# Reading a minibinder interface on a Bacteroidota NADH dehydrogenase

A phenylalanine on a serine-rich stretch of helix was the landmark of this site, and side chains from two binder helices gathered around it. The target was NADH dehydrogenase from Bacteroidota, possibly a single domain of it, and the binder was a 94-residue minibinder. All structures and binding effects described here were predicted by computer, and none was measured at the bench.

Target sequence: MAEKIEITICLGSSCFSRGNGKALKAINAFLEENKLKDKVFFHGELCTGNCAKGPILKVEDKLYEEVDPDSVVEILNGVFGLV

Starting binder: SNFIKEYMKNNGSILFAIFYGYEEILNELLKMSDEEIKDLAKEMVKEDAKMEGKSEKSVKKIYIKALEEELKETKNEKLKEVVKKFIKALKSIN

Here is the predicted structure of the unmutated complex.
């Protein structure tokens, strides 16, 4: 029951084809580099109902649209107060 | 296996586990037979096609392309083996 930030990435085929597989790897690298794996519950889901605005990343209750590997890192820097 | 089924029942994504490198899931996938992997791949494709309103053929092609790219990029030998199993399974689906 640790206090963890939930990060959900959409891995439906539409989001995959738009690059969310690469965004997943960027998030994984970010969490590793910053020693944050213990602080997050990072998981994937199929389609969130927002496929037209994908790729989708959800952090807690906040949904981010049209993400890419660079923007997901910027989002996470903001979430954890790193820059 | 029961571990894979439990993972999926709790909203676990097999694609997430593969691309993230979730060691426990990778280990369990390596223990599965080719036929078990094929059944799992069929279920994954069917579910995504249904949710997104796409043909299963389209979903299959996208999954294969993503997995083939990961196969070229990863240094993780265990993940490479799992990815190869899934590519084979996906290509065997009608």
């Amino acid at each position: 029951m640790a206090e963890k930030i939930e990060i959900t990435i959409c891995l439906g085929s539409s989001c995959f084809s738009r690059g969310n597989g690469k965004a997943l790897k960027a998030i994984n690298a970010f969490l590793e580099e910053n020693k944050l794996k213990d602080k997050v519950f990072f998981h994937g889901e199929l389609c969130t109902g927002n496929c037209a605005k994908g790729p989708i990343l959800k952090v807690e209750d906040k949904l981010y649209e049209e993400v890419d590997p660079d923007s997901v890192v910027e989002i996470l820097n903001g979430v954890f107060g790193l820059v | 296996s029961n571990f894979i089924k439990e993972y999926m029942k709790n909203n676990g994504s097999i694609l997430f586990a593969i691309f993230y490198g979730y060691e426990e899931i990778l280990n369990e996938l390596l223990k599965m037979s080719d036929e078990e992997i094929k059944d799992l791949a069929k279920e994954m494709v069917k579910e995504d096609a249904k949710m997104e309103g796409k043909s299963e053929k389209s979903v299959k092609k996208i999954y294969i392309k993503a997995l083939e790219e990961e196969l070229k990029e990863t240094k993780n030998e265990k993940l490479k083996e799992v990815v190869k199993k899934f590519i084979k399974a996906l290509k065997s689906i009608n």

Each round mutated the incumbent, meaning the best binder so far, and mutations were carried forward only when they improved on it.

## Around the target's serine-rich helix

Round 1 introduced Tyr63 to Glu, and predicted binding was far looser. On binder helix 5, the tyrosine had rested against target Ser13 and Phe16, whereas the variant could not be placed reliably. Trading an aromatic ring for a charge beside a phenylalanine probably removed useful packing.

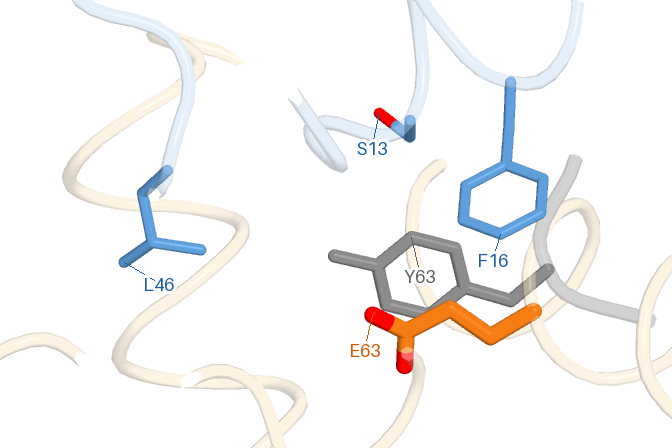
Binder Tyr63 to Glu, with the old side chain in gray, the new one in orange, and target Ser13, Phe16 and Leu46 in blue. Throughout, dashed lines are the polar contacts of just the one model drawn; the text goes by what most predictions agree on, which may be fewer bonds.

In round 2, the Glu70 to Asp form was predicted to perform on a par with the incumbent. Both acids reached from helix 5 to form a salt bridge with target Lys25, which may explain why the shorter one was tolerated. Glu70 stayed.

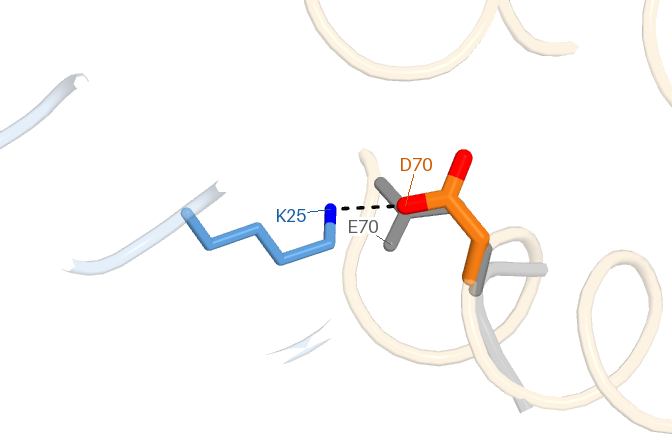
Binder Glu70 to Asp, beside target Lys25.

Following Phe19 to Leu and Ile62 to Phe in round 3, the modelled complex was less stable. Binder Phe19, on helix 2, had touched target Phe16 and Leu24, while Ile62, on helix 5, had met target Ser13 and Ser17. No dependable pose emerged, so lost packing at one position could not be separated from possible crowding at the other.

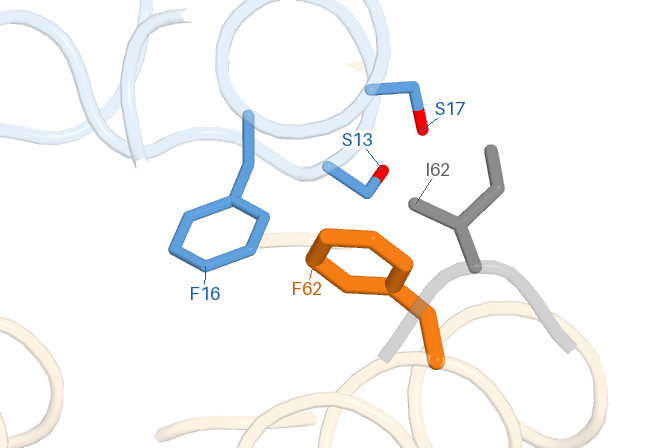
Binder Ile62 to Phe, with target Ser13, Phe16 and Ser17.

## The target's strands and neighboring loops

For round 4's variant, Phe16 to Leu with Glu47 to Leu, computed binding strength persisted. Binder Phe16, on helix 2, had lain against target Ile9, Leu11, Leu24, Phe42, His43 and Gly44. Leucine gave up Ile9 and Gly44 but kept the rest, apparently enough for this largely hydrophobic patch. Position 47, on helix 4, met target Leu46 with either side chain. Neither mutation was kept.

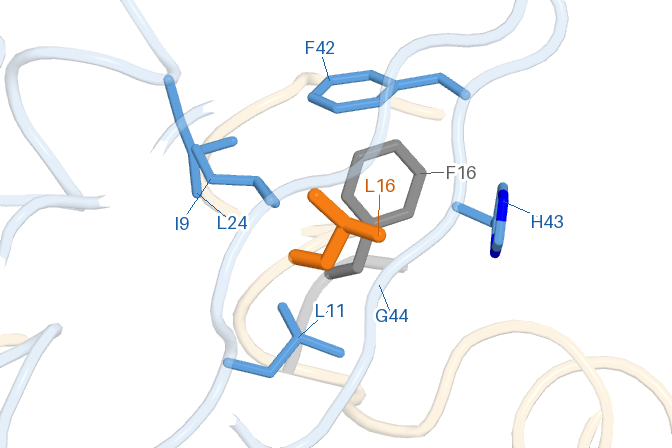
Binder Phe16 to Leu, among target Ile9, Leu11, Leu24, Phe42, His43 and Gly44.

When round 5 introduced Phe19 to Tyr and Asp48 to Glu, predicted binding loosened. Asp48, on binder helix 4, had nestled against target Gly12 and Ser13, hydrogen bonding to that serine's backbone and side chain. A longer acid might spoil this geometry, and a hydroxyl at position 19 might sit poorly near target Phe16 and Leu24, but the variant's placement was too uncertain to tell.

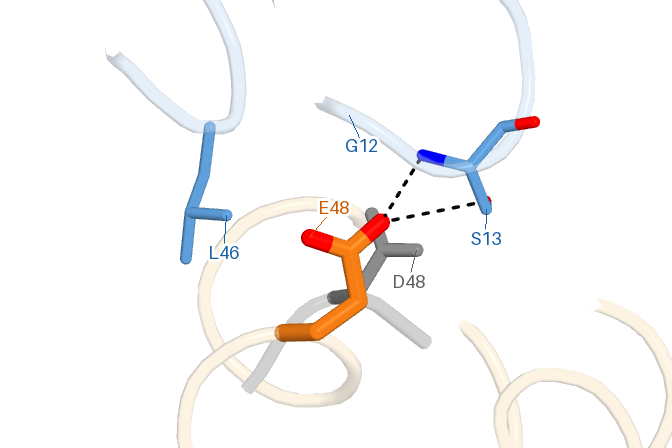
Binder Asp48 to Glu, with target Gly12, Ser13 and Leu46.

## Binder helix 5 and the binder's loops

Round 6's Ile62 to Leu form performed better than the incumbent in the predictions. Leucine touched target Ser13 and Ser17 just as isoleucine had, but binder Tyr63 gained hydrogen bonds to the backbone of target Leu11 and Ser13. It also gained a contact with target Gly12, which binder Glu52 lost. Moving the side chain's branch point may have let its neighbor settle more closely. Leu62 was carried forward.

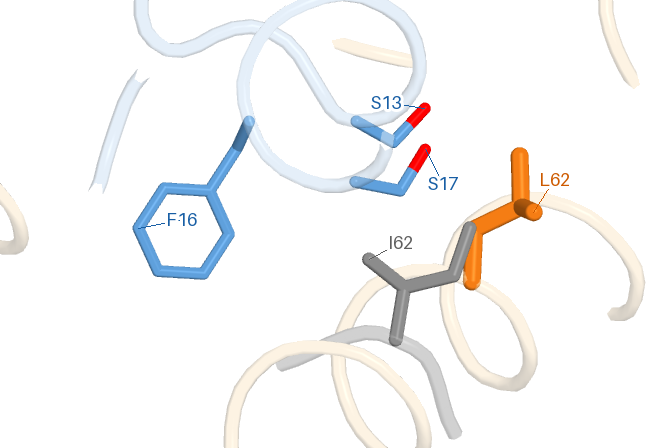
Binder Ile62 to Leu, with target Ser13, Phe16 and Ser17.

Following Gly12 to His and Glu70 to Met in round 7, the computed complex was more stable. In the incumbent, Glu70 had formed salt bridges with target Lys22 and Lys25, whereas methionine lay along target Phe16, Gly21 and Lys25. Binder His12 only grazed the target, yet its loop neighbors Asn11 and Ser13 gained backbone-to-backbone hydrogen bonds with target Leu46 and Gly44, respectively. Either the nonpolar packing or the backbone pairing could have helped, and both mutations were kept.

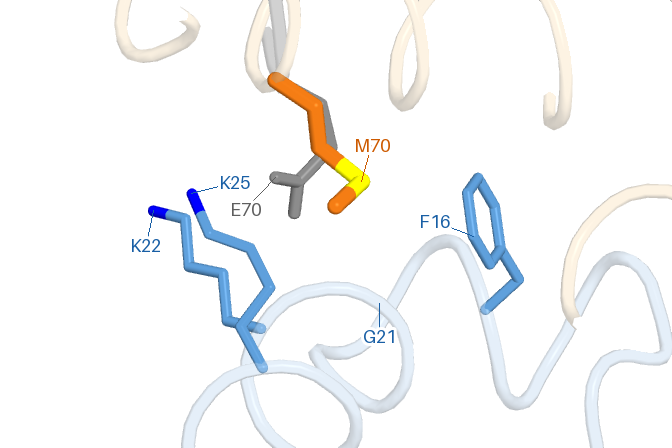
Binder Glu70 to Met, with target Phe16, Gly21, Lys22 and Lys25.

For the Tyr22 to Phe and Ala66 to Ile variant of round 8, predicted binding strength shrank sharply. Binder Tyr22, in a loop, had only brushed target Phe42, while Ala66 had sat against target Phe16 and Ser17. Crowding by the bulkier isoleucine was plausible, but with two mutations and no trustworthy pose it remained an inference.

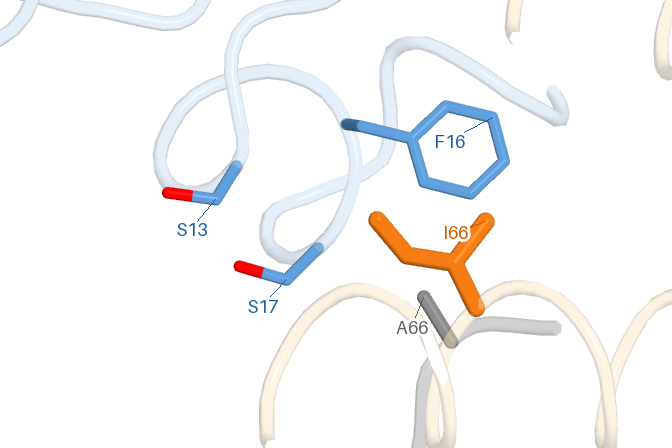
Binder Ala66 to Ile, with the variant laid onto the earlier design's pose, beside target Ser13, Phe16 and Ser17.

Introducing Lys54 to Arg and Leu62 to Ala in round 9 gave much looser modelled binding. Loop position 54 switched its hydrogen bond from target Ser14 to Ser13, and alanine scarcely reached target Ser13 and Ser17. Binder Asn11 also lost its backbone bond. Underfilling the space beside the serines may have outweighed the contacts gained elsewhere, although the arginine could have shared the blame.

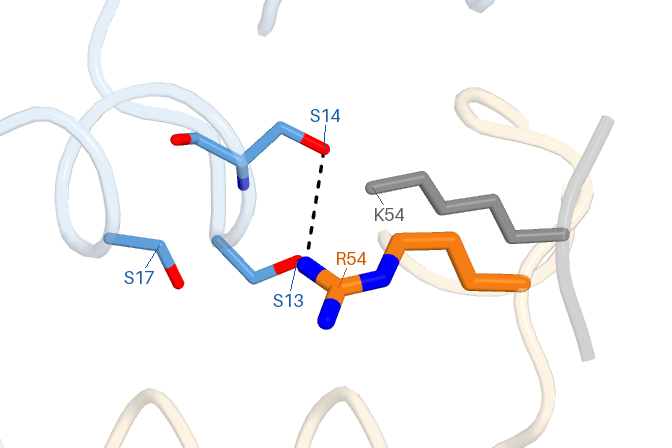
Binder Lys54 to Arg, with target Ser13, Ser14 and Ser17.

In round 10, the form with Leu62 to Glu and Met70 to Phe was predicted to perform worse than the incumbent. Glutamate hydrogen bonded to target Ser13 but lost Ser17, and phenylalanine kept target Lys25 but lost Phe16 and Gly21. The new polar contact apparently did not repay the lost packing.

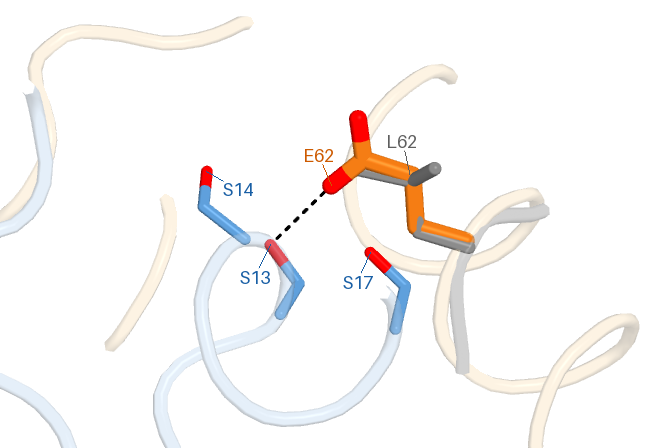
Binder Leu62 to Glu, with target Ser13, Ser14 and Ser17.

## The faces of binder helices 2 and 5

After Phe16 to Ser and Tyr20 to Phe in round 11, the predicted complex was far less stable. Binder Phe16 had covered the hydrophobic patch, and Tyr20 had met target Asn28, Lys37 and Phe42. The variant had no well-defined pose. Since leucine had been tolerated at position 16, small, polar serine was the likelier culprit, though losing the tyrosine hydroxyl was never tested alone.

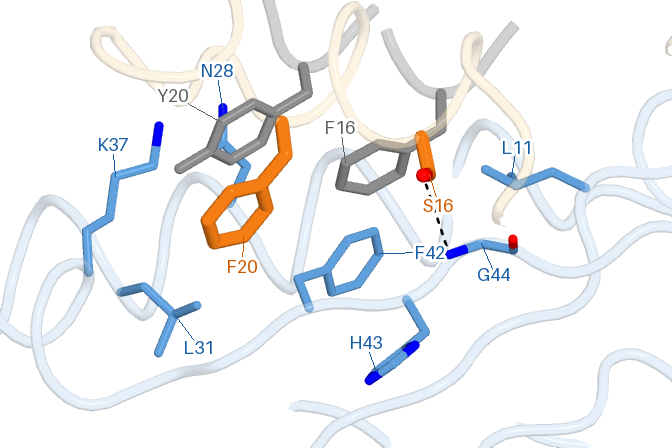
Binder Phe16 to Ser and Tyr20 to Phe, with target Leu11, Asn28, Leu31, Lys37, Phe42, His43 and Gly44.

For round 12's Phe19 to Leu variant, computed binding strength fell steeply. Leucine still touched target Phe16 and Leu24, but binder Met70 lost target Phe16, and binder Asn11 and Ser13 lost their contacts with target Leu46 and Leu11. The ring may have helped seat the binder as a whole.

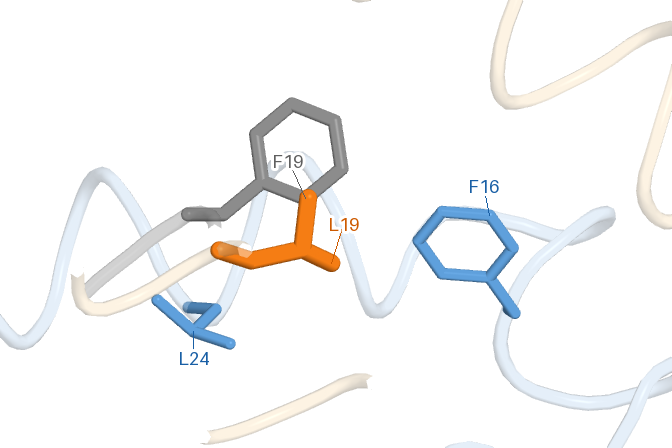
Binder Phe19 to Leu, with target Phe16 and Leu24.

Round 13 introduced Ala66 to Gly and Thr74 to Glu, and predicted binding tightened. Glycine only skimmed target Phe16 and Ser17, where alanine had packed. Loop position 74, previously without a steady partner, formed a salt bridge with target Lys25, and binder Met70 added a contact with target Lys22. Extra room, charge pairing or both could explain the gain. Both mutations joined the incumbent.

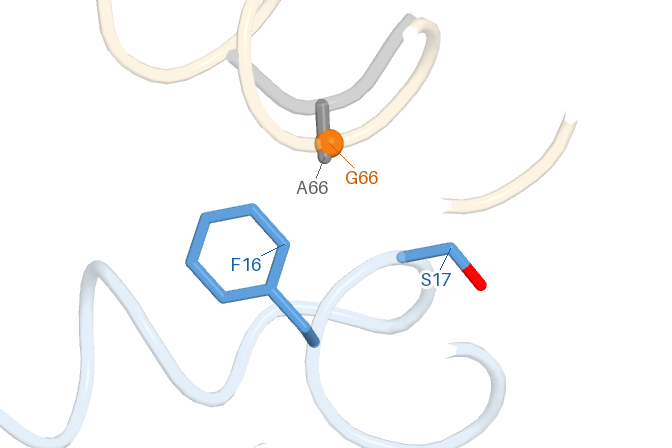
Binder Ala66 to Gly, with target Phe16 and Ser17.

## The hydrophobic center and the rim at target Leu46

The round 14 form, Phe19 to Leu with Met51 to Lys, fared worse than the incumbent in the predictions. Leucine kept the ring's partners and added a hydrogen bond from its backbone to target Lys25, while position 51, on helix 4, still touched target Cys47. Binder Ser13 and Tyr20, however, lost hydrogen bonds to target Gly44 and Asn28, again suggesting altered seating.

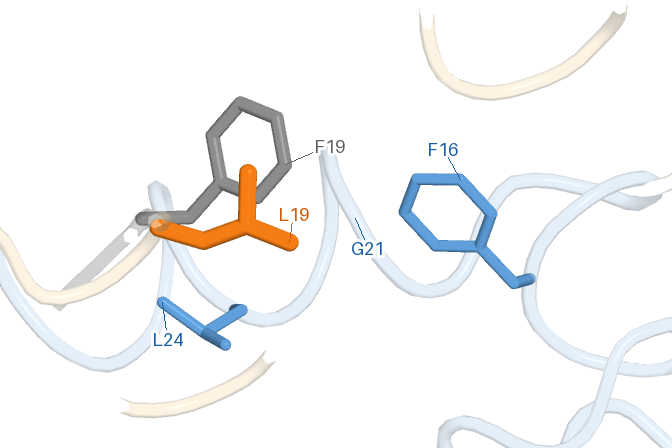
Binder Phe19 to Leu, with target Phe16, Gly21 and Leu24.

Following Glu47 to Leu in round 15, the modelled complex was about equally stable. Leucine rested on target Leu46, which glutamate had hardly reached, but the added contact brought no evident benefit. Glu47 remained.

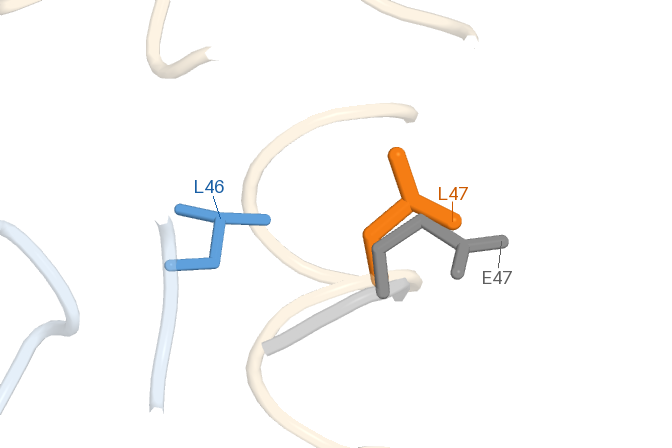
Binder Glu47 to Leu, beside target Leu46.

For Phe19 to Leu in round 16, tried alone on the updated incumbent, expected binding strength shrank. Leucine again met target Phe16 and Leu24, and binder Leu15 and Glu47 gained contacts. Yet binder Ser13 let go of target Leu11 and Gly44, and Met70 of target Lys22. As in round 12, the cost seemed to fall away from the mutated site.

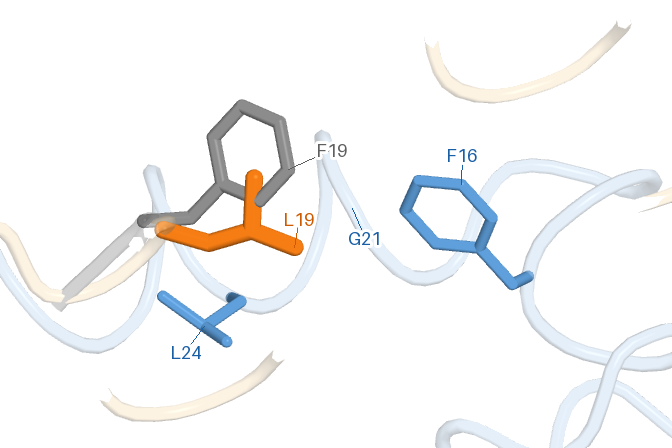
Binder Phe19 to Leu, near target Phe16, Gly21 and Leu24.

With Asn11 to Gly and Met51 to Lys introduced in round 17, predicted binding held steady. Binder Asn11 by then made only glancing contact around target Glu45, as did glycine, and position 51 exchanged target Cys47 for Leu46. Both positions appeared permissive, and neither mutation was kept.

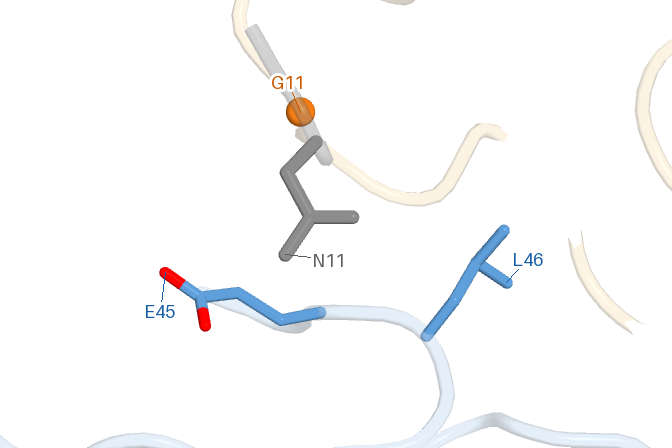
Binder Asn11 to Gly, with target Glu45 and Leu46.

## The whole interface

The best design came from round 13 and was predicted to bind far better than the start, in a confidently modelled pose. It carried Gly12 to His, Ile62 to Leu, Ala66 to Gly, Glu70 to Met and Thr74 to Glu.

Final binder: SNFIKEYMKNNHSILFAIFYGYEEILNELLKMSDEEIKDLAKEMVKEDAKMEGKSEKSVKKLYIKGLEEMLKEEKNEKLKEVVKKFIKALKSIN

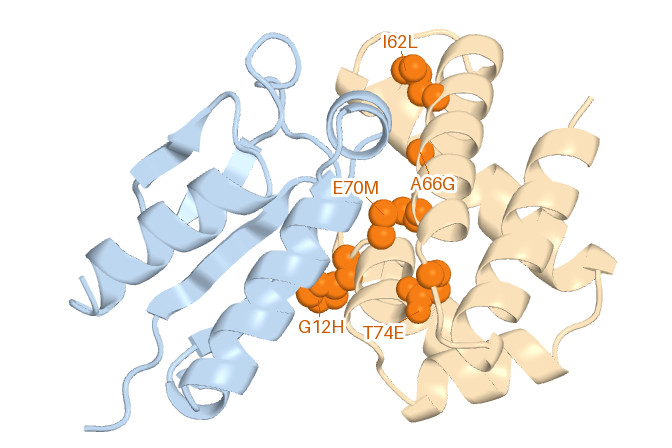
The final complex, with the target in pale blue, the binder in pale orange, and side chains that differ from the start as orange spheres.

The predictions favored a nonpolar center: aromatic binder Phe19 and Tyr63 around target Phe16, and a sizeable hydrophobe, Phe or Leu, at binder position 16 over the target's strands. At the target's serines, they favored leucine at binder position 62, alongside hydrogen bonds from binder Asp48, Glu52 and Lys54. They also favored flexible Met70, tiny Gly66 and an acid at position 74 facing target Lys25, although each arrived with a second mutation. Binder positions 11, 47 and 51 seemed to matter less.

The clearest things to avoid, by these predictions, were leucine at binder position 19 and glutamate at 63. Paired mutations cautioned, less certainly, against serine at 16, a longer acid at 48, bulk at 66, and Ala, Glu or Phe at 62.